Interviewer: What surface does this minibinder cover on its target, the cell division protein ZapB from Bacteroidota?

The target sequence is MANEQRLISGIEYKVRKLIELNDELRKENDELHNKVDALNSNVTALTKELEVKRNELFKNSLAQTIESELGVEEGKERLDNLIEEIDRCIEVMSD

The starting binder is PTREEKLRAKLRALRLDINFLRWLLSAIKAKHGGGGSPDNIRTIEQMIRSLQRDKAATEAELARAIAEAAQ

In silico complex, binder last:
């Protein structure tokens, strides 16, 4: 049983363990990348929902103010046109 | 759409909101002889200031995006 055989076997074992560790780390890295991608998608979707809700609240507050202060049909039509333009902008911002 | 296109859409939305609020203030003052509800006037003015801050921040972000694209 030569000393070179024991040394070579020890090196082979260490190399195999490094390969196994590398494979494990690559799998964890891939899993983390997938999580990051999913979280980024969630952030994008929630940001769009938030902007839509903010715009809805803004529009409702303005409609109430127009009714109480002005009572004019022109103001309501103008608000409806604003809503349509803002909705188009929100779609561009969110896509 | 590109980041630049998204920022320009945001700026368009901010300008539309600010212009509408300015029109609303003018309409209230014209109908009520410069009066109207003080609470509604104050709320609208606060909305305008908040949107102007957002607009300035968005303009700065767009300027950076344009400068980075030119690199």
């Amino acid at each position: 049983m030569a000393n070179e055989q024991r040394l070579i076997s020890g090196i082979e074992y260490k190399v195999r363990k490094l390969i196994e560790l590398n494979d494990e780390l690559r799998k964890e890295n891939d899993e983390l990348h997938n999580k990051v991608d999913a979280l980024n998608s969630n952030v994008t979707a929630l940001t769009k929902e938030l902007e839509v809700k903010r715009n809805e609240l803004f529009k409702n507050s303005l409609a109430q103010t127009i009714e109480s202060e002005l009572g004019v049909e022109e103001g309501k039509e103008r608000l409806d046109n604003l809503i349509e333009e803002i909705d188009r902008c929100i779609e561009v911002m969110s896509d | 759409p590109t980041r630049e296109e998204k920022l320009r859409a945001k700026l368009r939305a901010l300008r539309l909101d600010i212009n509408f609020l300015r029109w609303l203030l003018s309409a209230i003052k014209a109908k009520h002889g410069g009066g109207g509800s003080p609470d509604n006037i104050r709320t609208i003015e606060q909305m305008i200031r908040s949107l102007q801050r957002d607009k300035a921040a968005t303009e700065a972000e767009l300027a950076r995006a344009i400068a980075e694209a030119a690199q």

Designer: It covers a largely hydrophobic helical surface, running from target Phe58 to Leu70 and from Arg78 to Met93, with Glu69 and Glu85 adding charge. The binder's first helix supplies most of the contacts. All structures and binding outcomes here are computer predictions rather than measurements.

Interviewer: What does L24F do in that first helix?

Designer: It ranks lower than the start. Binder Leu24 rests against target Ile66, and with phenylalanine there is no reliably predicted complex. The ring may be too bulky.

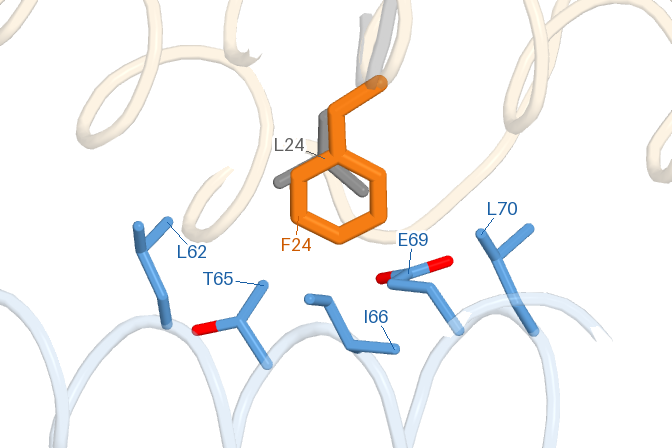
L24F near target Ile66, with the old side chain gray, the new one orange and target residues blue. Each close-up shows one of several predicted models, with close polar atoms joined by dashes; the text counts only contacts that most of the models share.

Interviewer: And K31Q, farther along the helix?

Designer: Computed binding goes down sharply. Binder Lys31 lies against target Leu70 and hydrogen-bonds to its backbone. Glutamine, shorter and uncharged, may be unable to do both, though this variant's placement is uncertain.

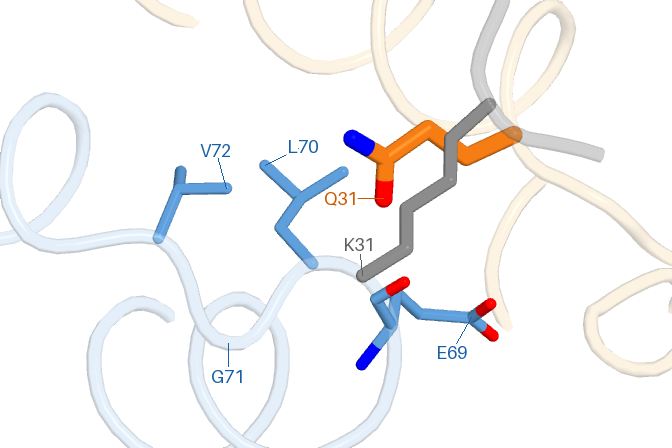
K31Q, overlaid on the earlier design's pose, near target Glu69 and Leu70.

Interviewer: How about L51H, in the second helix?

Designer: It ranks higher and becomes the current lead. Binder Leu51 has no consistent partner, whereas histidine meets target Phe58, plausibly because two rings pack well together. Binder Leu21 loses its contact with target Leu62.

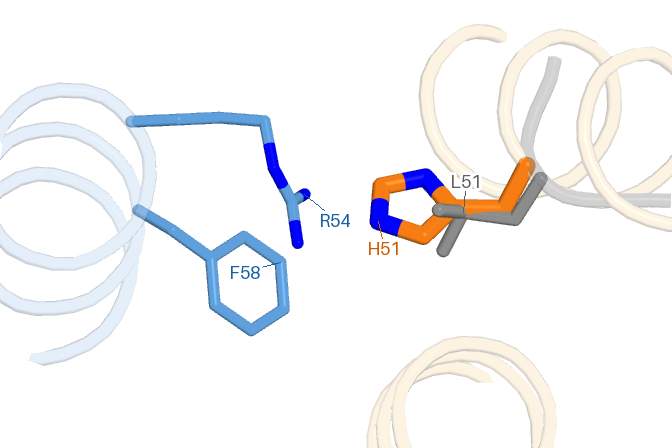
L51H beside target Arg54 and Phe58.

Interviewer: What happens on adding P1S+L21M?

Designer: Computed binding goes up, and both replacements join the current lead. At the binder's tip, Pro1 only touches target Asp95, while serine hydrogen-bonds to Asp95 and the Val92 backbone. Binder Met21 contacts target Phe58 as leucine does, and binder Ala9 and Leu24 gain packing. The hydrogen bonds may help, but neither replacement can be credited alone.

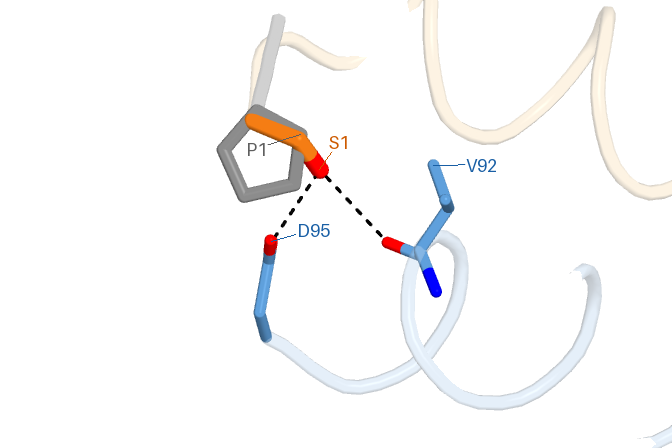
P1S with target Val92 and Asp95.

Interviewer: Where does F20M+W23E rank?

Designer: Far lower than the current lead. Binder Phe20 nestles among target Leu62, Ile66, Arg78, Leu79 and Leu82, and binder Trp23 leans on Arg78. The variant has no dependable binding arrangement. Removing both rings probably strips the hydrophobic center, though their separate shares are unknown.

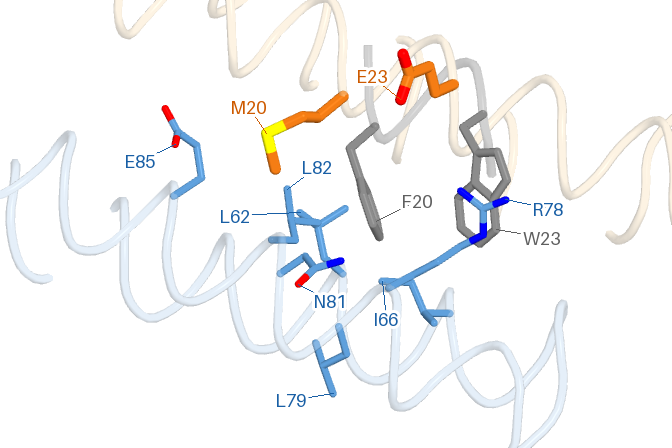
F20M+W23E among target Leu62, Ile66, Arg78 and Leu82.

Interviewer: What about D17M?

Designer: Computed binding is essentially unchanged, so aspartate stays. Both side chains touch target Phe58. Methionine also reaches target Ile86, but binder Leu16 loses Ile86 and Glu85, perhaps cancelling the gain.

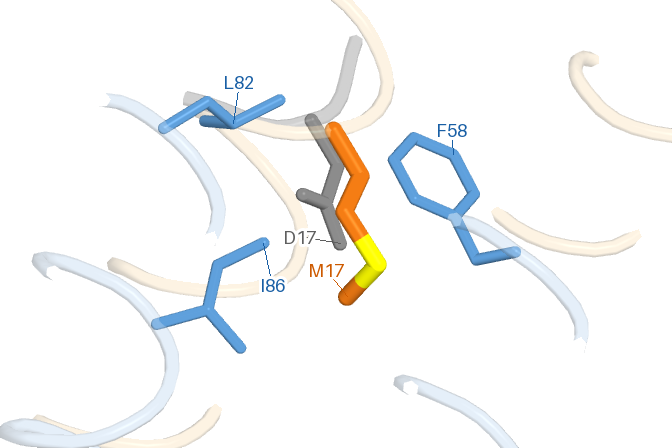
D17M near target Phe58 and Ile86.

Interviewer: And H51K?

Designer: It ranks about level, and histidine is kept. Lysine also lies against target Phe58, suggesting that this contact needs no ring. Elsewhere, binder Ser1 loses a hydrogen bond to target Asp95.

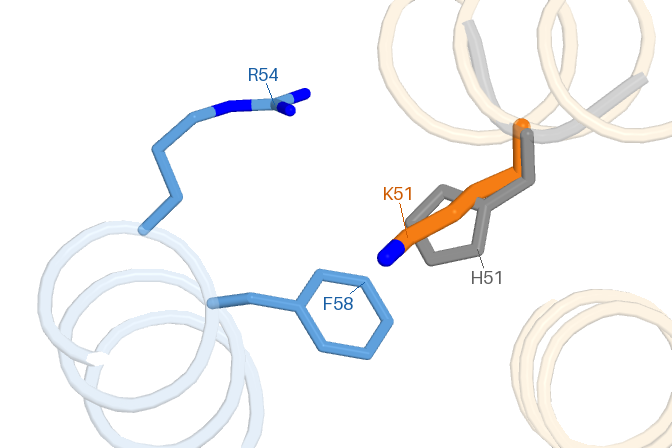
H51K beside target Arg54 and Phe58.

Interviewer: How does D39A+H51L fare?

Designer: It is computed to be strongly unfavorable. Binder position 39, in the second helix, has no lasting target contact either way. Leucine at 51 gives up target Phe58, as does binder Asp17, and other packing shifts. Given the L51H result, the reversal probably contributes, but D39A may cost something too.

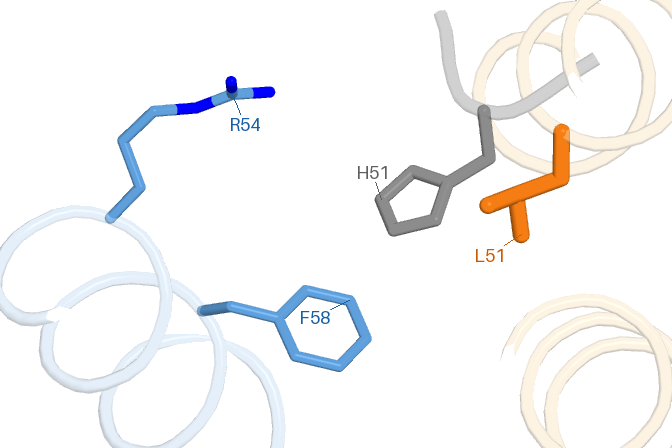
H51L with target Arg54 and Phe58.

Interviewer: What does L24I do?

Designer: It ranks lower. Binder Leu24 touches target Thr65, Ile66 and Leu70 in this comparison, while isoleucine keeps Ile66 and trades the others for Leu62. Branching closer to the backbone may suit this spot less well.

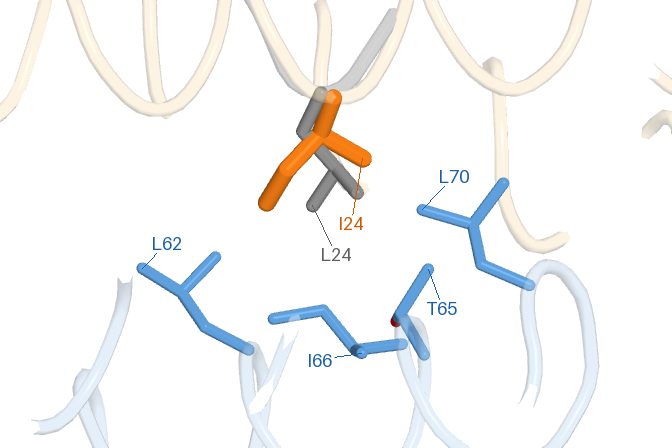
L24I among target Leu62, Thr65, Ile66 and Leu70.

Interviewer: And K6W+K10V, early in the first helix?

Designer: Computed binding goes down. Both binder lysines lie against target Met93, and Lys6 hydrogen-bonds to the backbone of target Asp95. Tryptophan keeps only the Met93 contact, valine has no stable partner, and binder Ser1 loses hydrogen bonds too. Long, flexible chains with polar tips seem to fit here, though the two effects cannot be separated.

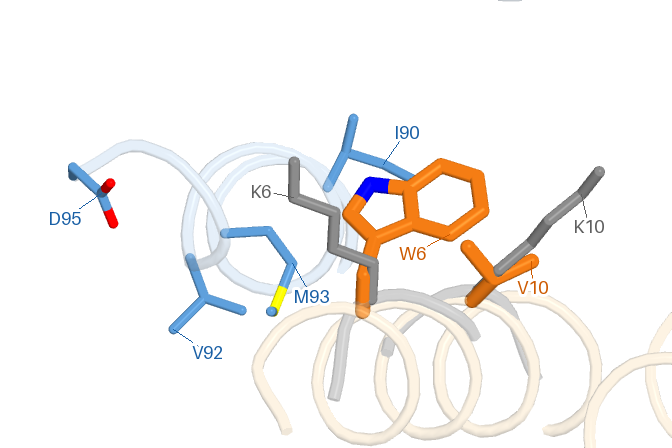
K6W+K10V near target Met93 and Asp95.

Interviewer: What does L24F do in the current lead?

Designer: It ranks lower here too. Phenylalanine retains leucine's target partners and adds Glu69, while binder Met47 gains target Leu62. These contacts do not explain the drop.

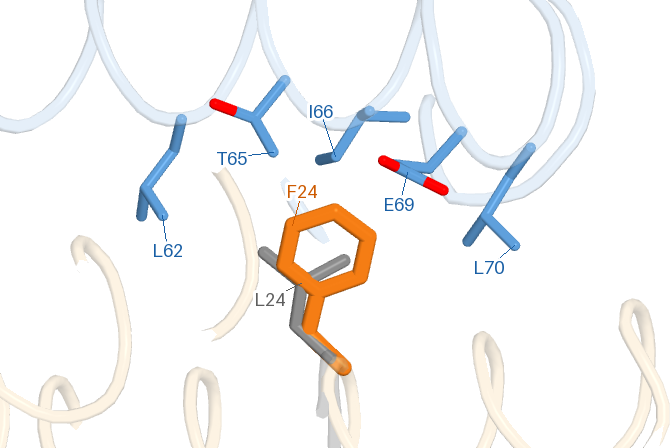
L24F among target Thr65, Ile66, Glu69 and Leu70.

Interviewer: How about A13K?

Designer: That is computed to be favorable, and it enters the current lead. Binder Ala13 touches only target Cys89, whereas lysine also reaches Asn55, Ile86 and Ile90. No salt bridge appears, so its long hydrocarbon stem probably supplies the benefit, even though binder Ala9 loses Cys89.

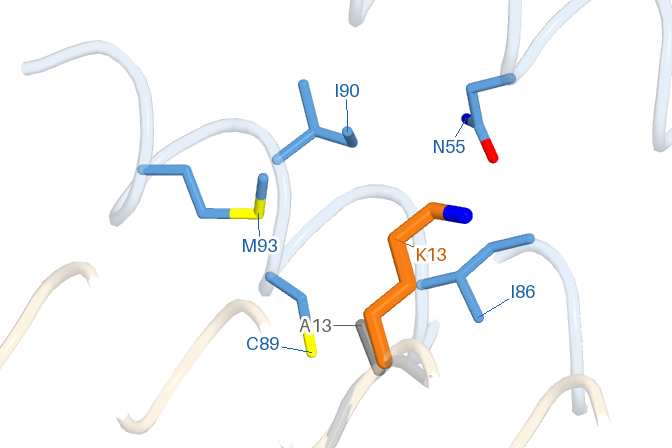
A13K with target Asn55, Ile86, Cys89 and Ile90.

Interviewer: What comes of K6R+A9L?

Designer: Computed binding goes down steeply. Leucine at binder position 9 keeps target Val92 and adds Met93, but arginine at 6 only grazes Met93 and lacks lysine's bond to the Asp95 backbone. Binder Lys10 loses Met93, and binder Lys13 loses target Asn55 and Cys89. Either larger side chain could be unsettling its neighbors.

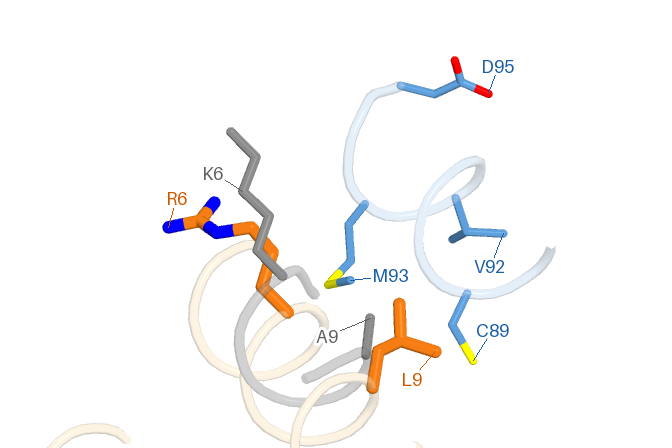
K6R+A9L near target Val92, Met93 and Asp95.

Interviewer: And K13Y?

Designer: The variant ranks lower. Tyrosine hydrogen-bonds to target Glu51 and touches Cys89 and Met93, but gives up Asn55, Ile86 and Ile90. Binder Leu16 also loses Ile86. Covering those isoleucines appears to be worth more than the new bond.

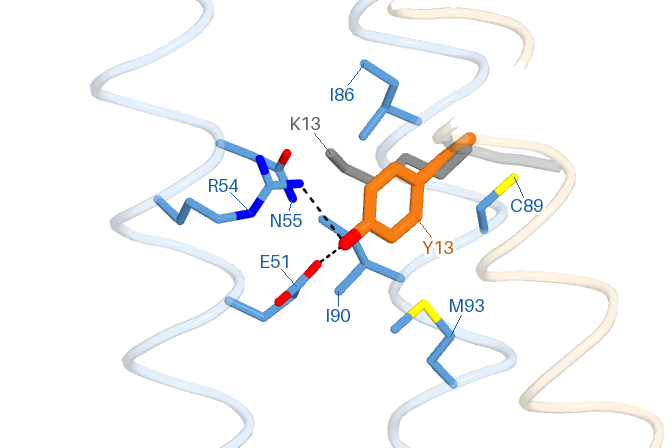
K13Y among target Glu51, Ile86, Cys89 and Met93.

Interviewer: What is the result for K31Y?

Designer: It is computed to be highly unfavorable, and no trustworthy complex emerges. As with glutamine, the likely problem is losing lysine's combination of a flexible stem against target Leu70 and a charged tip bonded to its backbone.

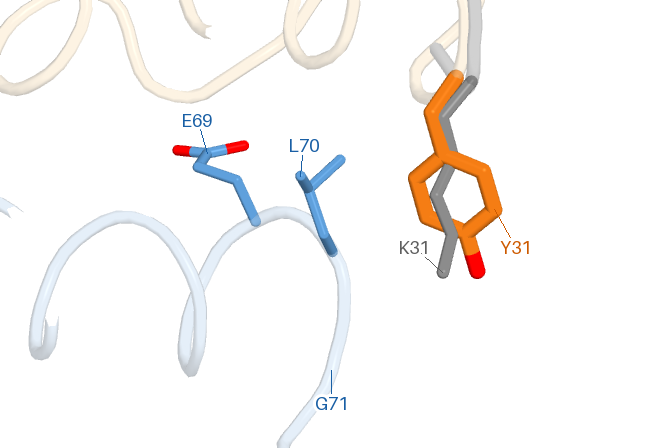
K31Y, overlaid on the earlier design's pose, near target Glu69 and Leu70.

Interviewer: How does I28V compare?

Designer: Computed binding holds about steady, so isoleucine stays. The smaller valine keeps target Glu69 and adds Leu70, and binder Lys31 gains a salt bridge to target Glu74. Binder Leu24 and Asn40 lose target Ile66 and Thr65, respectively, which may even things out.

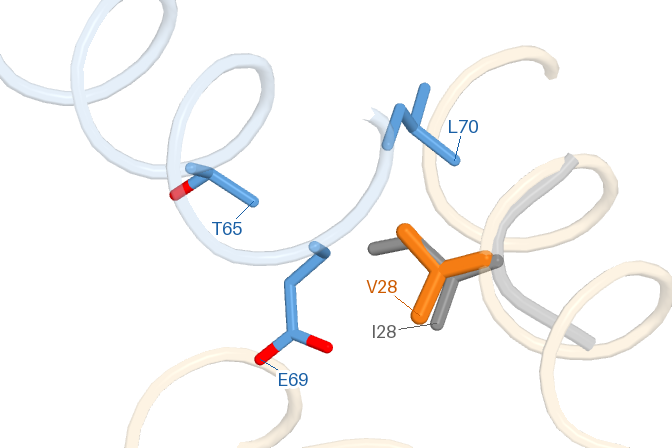
I28V beside target Thr65, Glu69 and Leu70.

Interviewer: Which design ranks highest overall?

Designer: The one carrying P1S+A13K+L21M+L51H, which ranks far higher than the start and has a confidently predicted interface.

Its sequence is STREEKLRAKLRKLRLDINFMRWLLSAIKAKHGGGGSPDNIRTIEQMIRSHQRDKAATEAELARAIAEAAQ

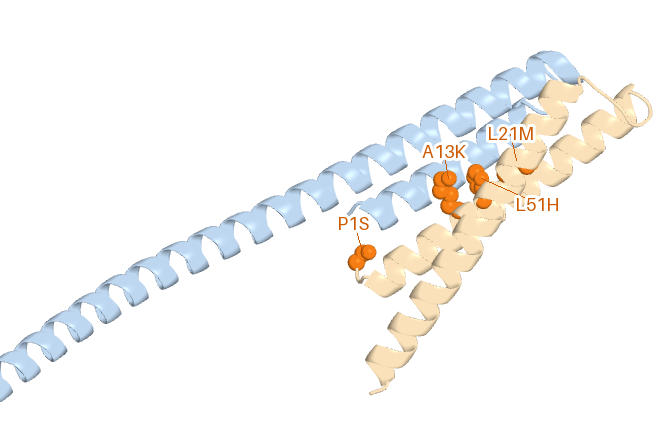
The final complex, with the target pale blue, the binder pale orange and side chains that differ from the start as orange spheres.

Interviewer: So what does this target want from a binder?

Designer: The predictions favor a hydrophobic center, with binder Phe20 and Trp23 kept aromatic and position 24 kept as leucine rather than isoleucine or phenylalanine. They favor lysine at 31 against target Leu70, lysine at 13 across target Ile86 and Ile90, and histidine or lysine at 51 to reach target Phe58. Near the target's end, they favor keeping binder Lys6, Ala9 and Lys10, and a hydrogen-bonding Ser1 is favorable at least in combination with Met21.

Binder positions 17 and 28 tolerate methionine and valine, respectively. The predictions argue against removing both central rings, adding bulk around target Met93, or exchanging binder Lys31 for glutamine or tyrosine.